A nanobody against UPF0102 protein SAMN04515663_101604

The surface this nanobody covers is a mostly helical patch, with adjoining loops and strands, on UPF0102 protein SAMN04515663_101604 from Gammaproteobacteria. Every structure and effect on binding described here is a computed estimate, and none has been measured.

Target sequence: MAGPVKLPRSNKDSGSEAEKQAAHWLTEQGLIVVARNFRCRQGEIDLIMQDGDTLVFTEVRWRSNPSHGGALASVDHHKQRRLILAARHYLGRHPQYHDRPCRFDVLGMEPDNNNTVRYQWIQNAFYSE

Starting nanobody: QVQLVEYGGGSVQAGGYLRLSCVASGSLGNLVGMGWYRQAPGKERELVASISIGGGTAYADSVKGRFTISRDNAKNTVYLQMNSLKPEDTAVYYCAAFFFSGTIYTYWGQGTQVTVSS

Co-folded model of the target and the binder:
Amino acid sequence: MAGPVKLPRSNKDSGSEAEKQAAHWLTEQGLIVVARNFRCRQGEIDLIMQDGDTLVFTEVRWRSNPSHGGALASVDHHKQRRLILAARHYLGRHPQYHDRPCRFDVLGMEPDNNNTVRYQWIQNAFYSE
Amino acid sequence: QVQLVEYGGGSVQAGGYLRLSCVASGSLGNLVGMGWYRQAPGKERELVASISIGGGTAYADSVKGRFTISRDNAKNTVYLQMNSLKPEDTAVYYCAAFFFSGTIYTYWGQGTQVTVSS
Repeated sequence: MAGPVKLPRSNKDSGSEAEKQAAHWLTEQGLIVVARNFRCRQGEIDLIMQDGDTLVFTEVRWRSNPSHGGALASVDHHKQRRLILAARHYLGRHPQYHDRPCRFDVLGMEPDNNNTVRYQWIQNAFYSE
Repeated sequence: QVQLVEYGGGSVQAGGYLRLSCVASGSLGNLVGMGWYRQAPGKERELVASISIGGGTAYADSVKGRFTISRDNAKNTVYLQMNSLKPEDTAVYYCAAFFFSGTIYTYWGQGTQVTVSS
């Protein structure tokens, strides 16, 4: 059995567990959880956070093997487009955010030597094309 | 390009009512919502009511229970029904339309005066 901290073993497990750990870690950085696992027909958003007045749409990426390009490299243009469409649908249901700034972040998570998690938080990771 | 035209402002006595409307025209594909803001002399512009294209609404605390925002999707028109008007509601009322393409951008109407006398 793994130690007291369970690392994800499958894509299904990694999504749920990674999101929980990501949300906790981001709250330690001062952000507030607004929503988890928002889904619509065009896409999904792992975490929606608030950083002061700014609404933050966050993609969580678990990396079993660290890549040269890091977490941002794993979010291609197709994924970025789906995130933007999902964010638009979220805003189209929540008028309280219409007059506030928003951004897209990527939070990379990868195992460390000590059975812990290393975080790579990339703020303002991409823009609409 | 988007244009917003407001209708329905004017003068009423306290306790009266008014109905504002705002007609949006132009390229509305990225529209996420519309709303009403107001600005009294010497004060900052503030939210009055907002409605998303999905039907969600938000209201300033000072108008809850008195004002109702609604939308006619077929005519791209948003309405603000203002009941039980108070002198404190006196302001220029602006229609806003909110769009999203990765960031939020906003179009504003020219504004319409609402004056509520004692």

Residues are numbered sequentially along each chain, without an antibody numbering scheme. At the start, the binder's CDR1 lies by target Arg88 and Leu91, and CDR2 runs along target Gly92, Arg93 and Pro95. CDR3 reaches from that helix to target Cys102 and Phe104, while framework Tyr37 hydrogen-bonds to target Asp99. All changes are in the binder, and each trial modifies the running best and is compared with it.

Trial 1, Ser52Ala in CDR2, gives a large predicted loss. The serine hydrogen-bonds to the backbone of target Gly92 and rests against Arg93 and Pro95. Alanine lacks the hydroxyl, and the variant cannot be placed reliably on the target. That bond may help steady the starting version of the loop.

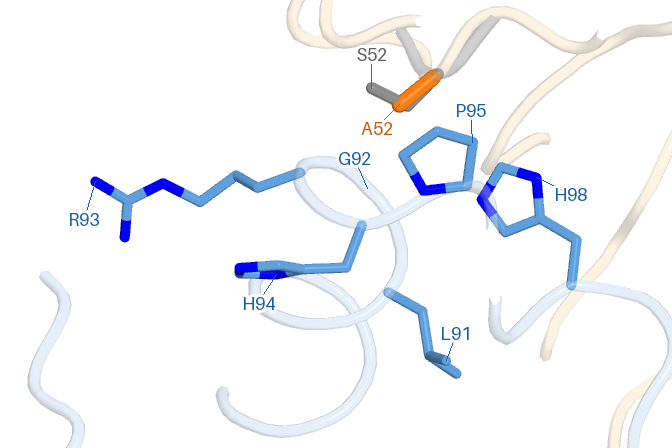
Ser52Ala laid onto the earlier pose near target Gly92, Arg93 and Pro95, with the old side chain gray, the new one orange and target residues blue. These views use one predicted model apiece and draw its polar contacts as dashes; a bond that most other predictions lack is treated as absent in the text.

Trial 2 makes Val32Gln in CDR1, and the predicted loss is large. Valine sits against target Arg88 and Leu91, whereas the glutamine variant has no dependable binding position. A polar amide is probably a poor partner for leucine and the hydrocarbon part of arginine.

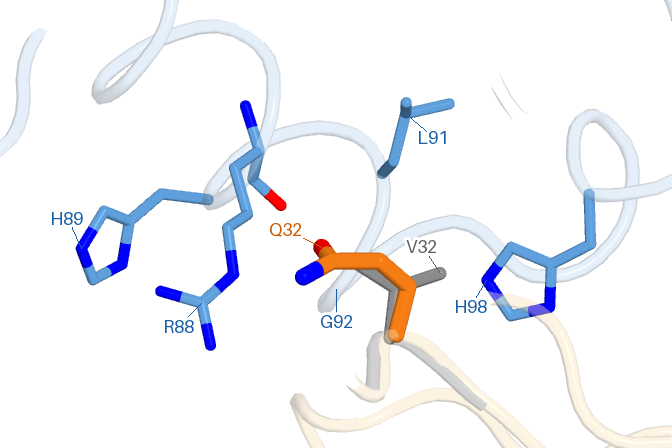
Val32Gln laid onto the earlier pose, beside target Arg88, Leu91 and His98.

Trial 3 combines Ser50Phe, Ser52Met and Gly56Met in CDR2 with Gly102Thr in CDR3, for a large predicted loss. Of the original residues only Ser52 is well engaged, at target Gly92, Arg93 and Pro95. Every replacement is bigger, so crowding is plausible, but the complex is too uncertain to single one out. The starting design remains the running best.

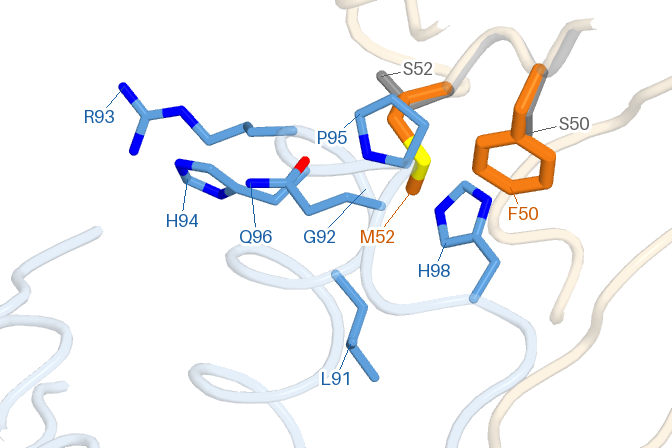
Ser52Met and Ser50Phe laid onto the earlier pose, near target Gly92, Pro95 and His98.

In trial 4, Val32Ile brings a predicted gain. The side chain keeps its contact with target Leu91 and trades Arg88 for target His98. Isoleucine retains valine's branched, nonpolar character with one more carbon, which may fill this spot a little better in this design. The change is carried forward.

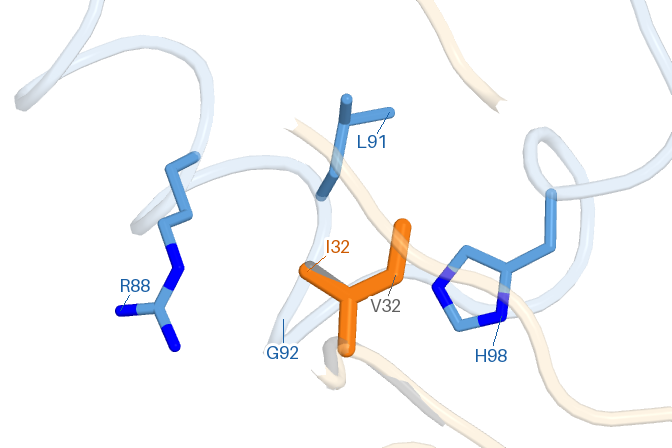
Val32Ile among target Arg88, Leu91, Gly92 and His98.

Trial 5 pairs Gly54Ala in CDR2 with Phe98His in CDR3 and yields a predicted gain. Binder Ala54 preserves the backbone-to-backbone hydrogen bond with target Gly92 and adds contact with Arg93. Binder His98 stays against the target's own His98 but gives up phenylalanine's contact with target Asp99. Either the added methyl or the smaller, more polar ring could be responsible, and both join the running best.

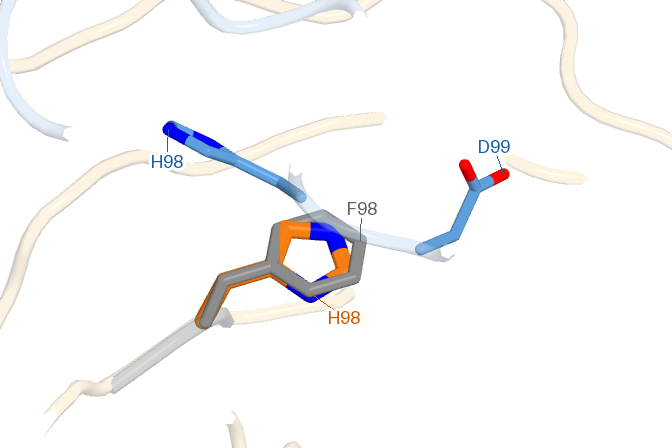
Phe98His in the binder, next to target His98 and Asp99.

Trial 6 changes CDR2 with Ser52Ala, Ile53Val, Gly56Asn and Ala58Leu, and the result is a predicted gain. Binder Asn56 hydrogen-bonds to the backbone of target Arg93 and leans on Pro95. Binder Leu58 covers target Pro95 and Gln96, where alanine only brushed the proline. Binder Val53 meets target Gly92 as isoleucine did, and binder Ile32 now reaches target Arg88.

Binder Ala52 still nestles against target Gly92, Arg93 and Pro95, without serine's hydrogen bond. This change gave a large predicted loss alone in trial 1, so the loop's added contacts may make the hydroxyl dispensable. No single change can take the credit, and all four are kept.

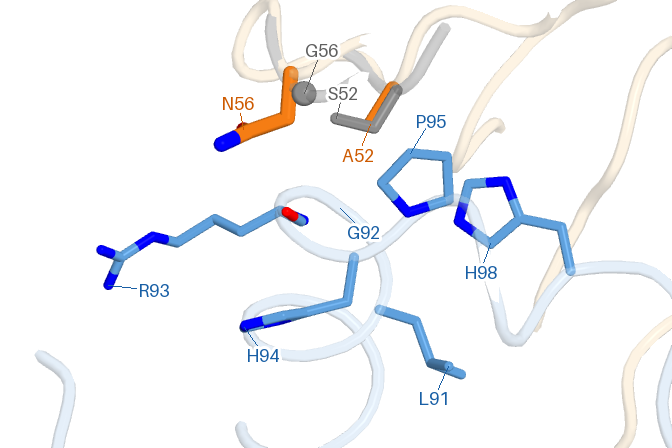
Ser52Ala and Gly56Asn along target Gly92, Arg93 and Pro95.

Trial 7, Gly33Tyr in CDR1, produces a large predicted loss. Glycine only grazes target His98, while tyrosine hydrogen-bonds to the backbone of target Leu91 and His94 and presses against Pro95 and His98. Binder Tyr37 switches its hydrogen bond from target Asp99 to His98, binder Ile32 loses target His98, and binder Ala52 loses target Arg93. The ring appears to make its contacts by displacing existing ones.

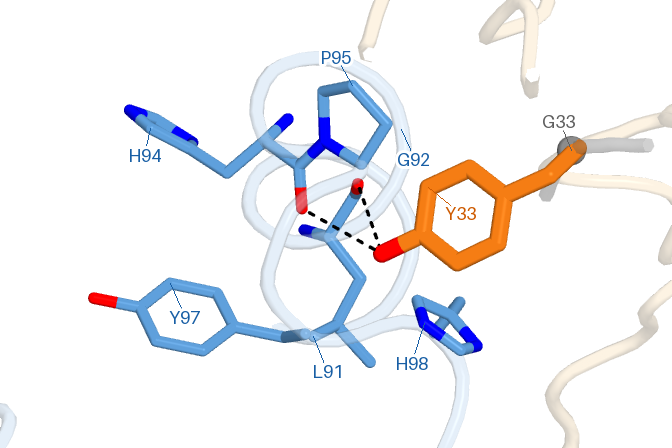
Gly33Tyr beside target Leu91, His94, Pro95 and His98.

With Phe100Leu in CDR3, trial 8 shows no appreciable predicted change. Phenylalanine occupies a largely nonpolar patch formed by target Ile84, Ala87, Arg88, Leu91, Cys102 and Phe104. Leucine no longer reaches Ile84 or Cys102, but its backbone hydrogen-bonds to Arg88. Binder Asn30 also meets that arginine, while binder Ser101 loses its bond to target Ser128. These differences seem to balance, and Phe100 stays.

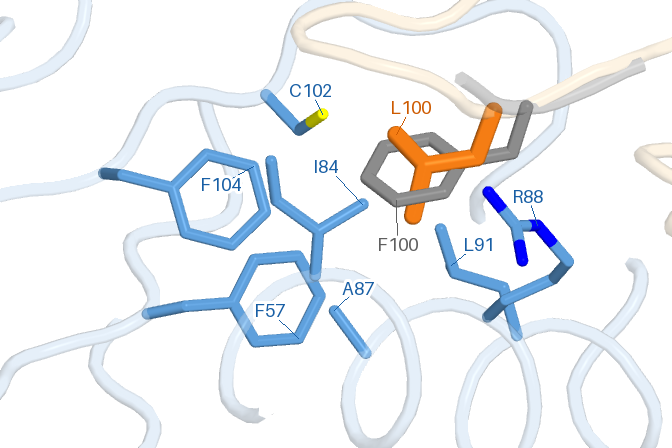
Phe100Leu among target Ile84, Ala87, Arg88, Leu91, Cys102 and Phe104.

Trial 9 introduces Leu31Tyr and Gly33Leu in CDR1, at a large predicted loss. Binder Leu31 has no consistent target contact and Gly33 only skims target His98, yet the variant finds no reliable placement. Together with trial 7, this suggests little room at position 33, although Tyr31 could also disturb the loop.

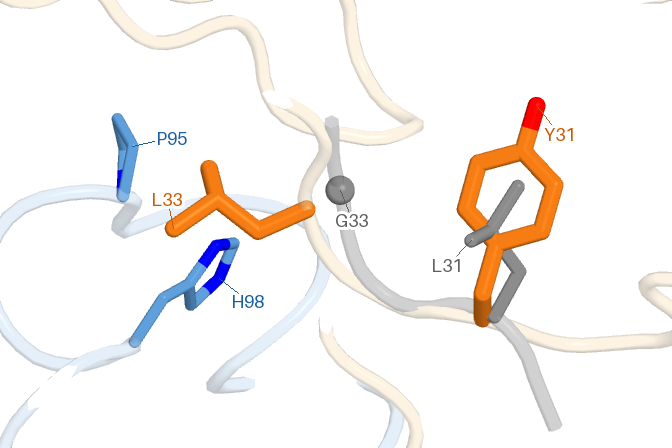
Gly33Leu and Leu31Tyr laid onto the earlier pose, with target Pro95 and His98.

Trial 10 tries Gly29Tyr, Ile32Tyr, His98Asn and Gly102His, and again the predicted loss is large. It replaces binder Ile32, which lies against target Arg88, Leu91 and His98, and binder His98, which in the running best hydrogen-bonds to the backbone of target His98. It also puts rings in place of two peripheral glycines. The modelled complex is too doubtful to show which change matters.

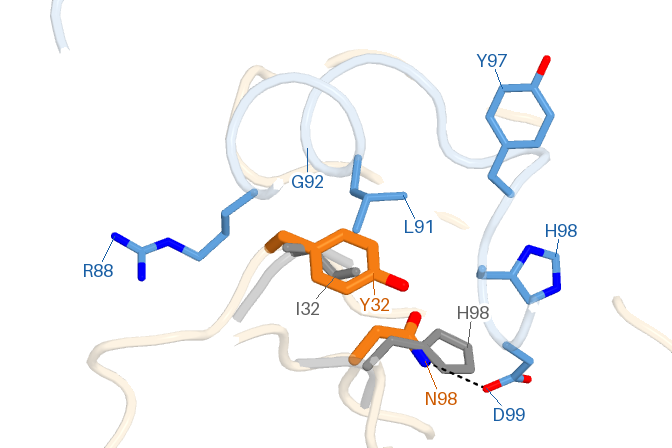
Ile32Tyr and His98Asn near target Arg88, Leu91, His98 and Asp99.

In trial 11, Ile32Leu and Ile104Glu give a predicted loss. Binder Leu32 touches the same target residues as isoleucine. In CDR3, Glu104 keeps target Cys102 but loses Leu91 and His98. A charge may be unwelcome beside this nonpolar surface, though the different branching at position 32 cannot be ruled out.

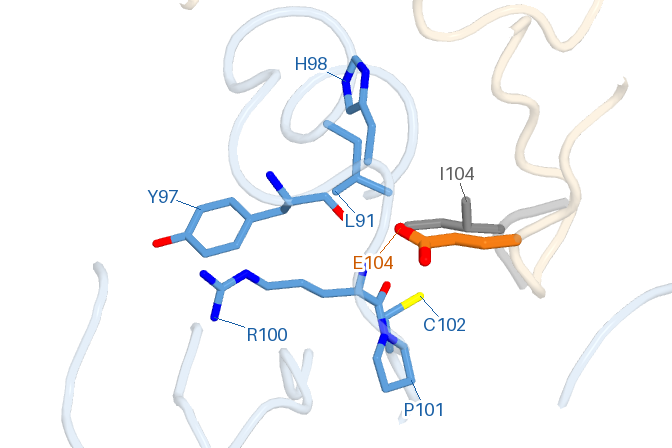
Ile104Glu near target Leu91, His98 and Cys102.

Trial 12, Gly29Ser with Ile104Leu, leaves predicted binding essentially level and is not adopted. Binder position 29 still only brushes target Arg88. Binder Leu104 keeps target Cys102 and loses Leu91 and His98, just as glutamate did. Those missing contacts alone therefore seem insufficient to explain trial 11, which points toward the charge or Leu32.

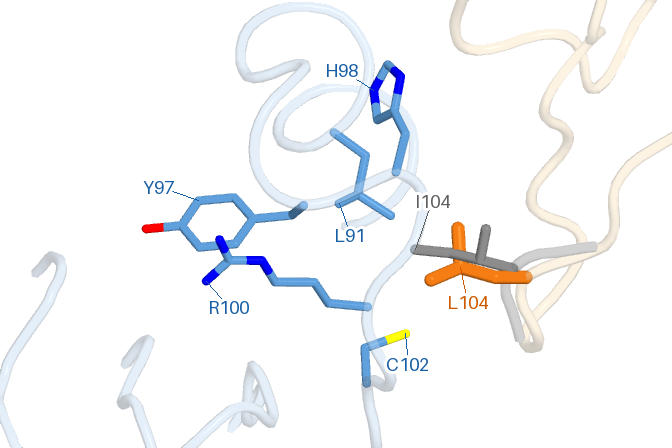
Ile104Leu near target Leu91, His98 and Cys102.

Trial 13 makes Ala52Trp and Asn56Val in CDR2, with a large predicted loss. Alanine fits closely against target Gly92, Arg93 and Pro95, and asparagine bonds to the Arg93 backbone. The variant has no trustworthy position on the target. Tryptophan is probably too big here, and valine's side chain cannot hydrogen-bond, but these effects are not separated.

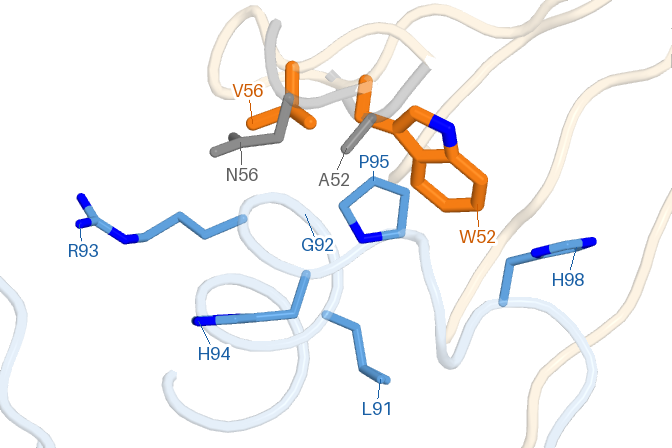
Ala52Trp and Asn56Val by target Gly92, Arg93 and Pro95.

For Leu58Met and Ser101Ala in trial 14, the prediction is about even. Methionine covers target Pro95 and Gln96 as leucine does, suggesting that either nonpolar chain suits the spot. Binder Ala101 lacks the backbone hydrogen bond to target Ser128 and only grazes Ile84 and Tyr127, so that bond appears expendable. Neither change is kept.

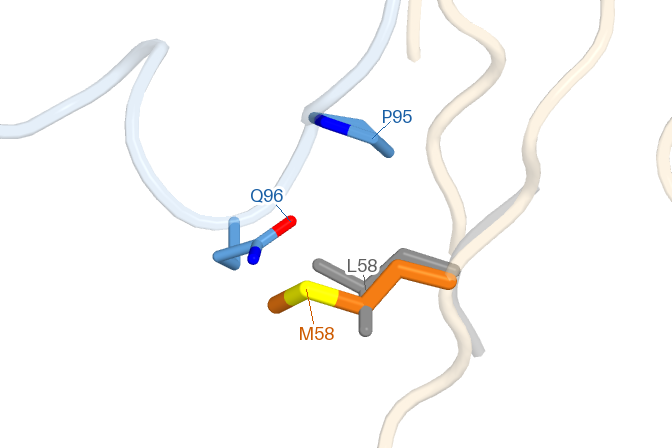
Leu58Met against target Pro95 and Gln96.

Trial 15 combines Val53Gln, Phe100Tyr, Gly102Ala and Thr103Arg and shows a predicted loss. Binder Gln53 meets target Gly92 through a backbone hydrogen bond in place of valine's packing. Binder Tyr100 keeps most of phenylalanine's neighbours but loses target Phe104, while binder positions 102 and 103 remain marginal. A hydroxyl in the nonpolar patch is one possible cause among the four changes.

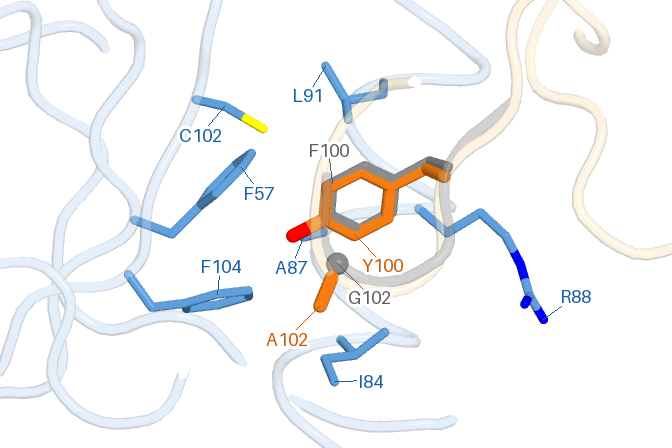
Phe100Tyr and Gly102Ala near target Ile84, Leu91, Cys102 and Phe104.

Trial 16, Ser50Tyr in CDR2, comes out as a large predicted loss. Serine hardly reaches target Pro95, whereas tyrosine contacts Gly92, Pro95 and His98 and hydrogen-bonds to the Gly92 backbone. However, binder Ala52 loses target Arg93 and Pro95, and binder Tyr37 loses its bond to target Asp99. As in trial 7, a large ring seems to wedge the interface out of place.

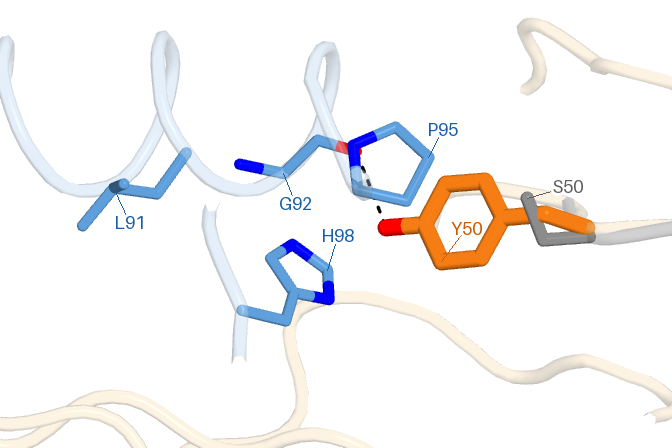
Ser50Tyr with the old binder laid onto the new pose, near target Leu91, Gly92, Pro95 and His98.

Trial 17 tests Asn30Gln and Asn56Tyr, with no real predicted difference. Binder Gln30 makes fuller contact with target Arg88, which also gains a hydrogen bond from the backbone of binder Phe100. Binder Tyr56 stays against target Arg93 and Pro95, bonding to the arginine itself where asparagine bonded to its backbone. Position 56 seems to have room for a ring, but the running best stands.

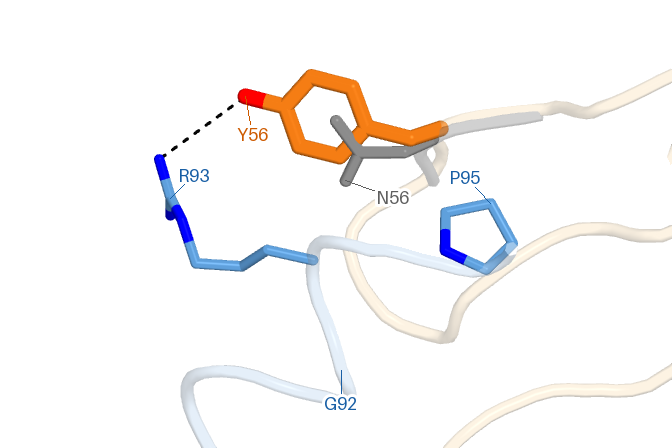
Asn56Tyr beside target Gly92, Arg93 and Pro95.

In trial 18, Ile32Val restores the starting residue, and predicted binding is virtually unchanged. Valine now reaches target Arg88, Leu91 and His98, as isoleucine does, and binder Val53 gains a backbone hydrogen bond with target Gly92. The advantage of isoleucine in trial 4 apparently depends on the surrounding design. Ile32 is retained.

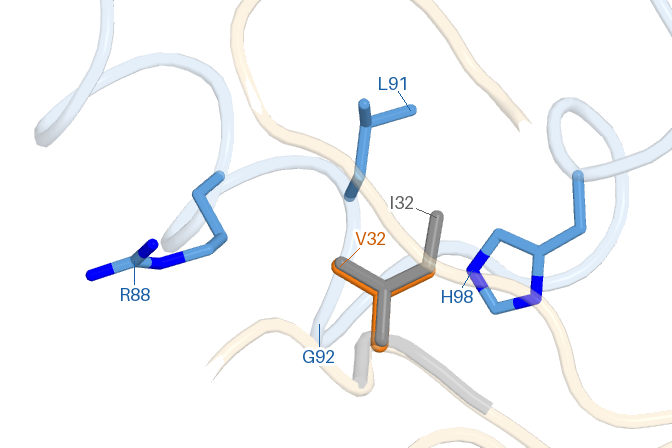
Ile32Val among target Arg88, Leu91, Gly92 and His98.

The best design overall is the one from trial 6, a large predicted gain over the start with a confidently modelled interface. It carries Val32Ile, Ser52Ala, Ile53Val, Gly54Ala, Gly56Asn, Ala58Leu and Phe98His.

Final nanobody: QVQLVEYGGGSVQAGGYLRLSCVASGSLGNLIGMGWYRQAPGKERELVASIAVAGNTLYADSVKGRFTISRDNAKNTVYLQMNSLKPEDTAVYYCAAHFFSGTIYTYWGQGTQVTVSS

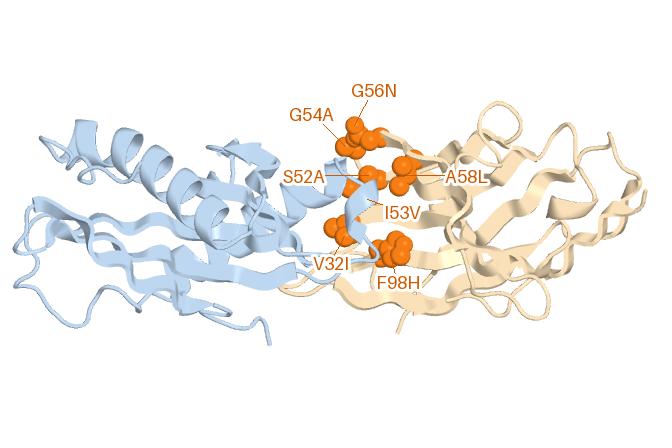
The whole final complex, with the target pale blue, the binder pale orange and side chains that differ from the start as orange spheres.

The predictions favor nonpolar cover around target Leu91. That means isoleucine or valine at binder position 32, phenylalanine or leucine at 100, and isoleucine or leucine at 104. Along target Gly92 to Gln96, they favor a small residue at binder position 52, a backbone hydrogen bond from 54, a hydrogen-bonding side chain such as asparagine or tyrosine at 56, and leucine or methionine at 58. Alanine at 52 is favored only in the reworked loop. Binder His98 meets target His98, and binder Tyr37 holds target Asp99.

The predictions disfavor bulk at binder positions 33 and 50 and glutamine at 32. Less certainly, since these changes came in groups, they argue against large residues at 52, tyrosine at 100 and a negative charge at 104. Above all, they disfavor side chains that add contacts of their own while pulling CDR2 and Tyr37 away from their partners on the target.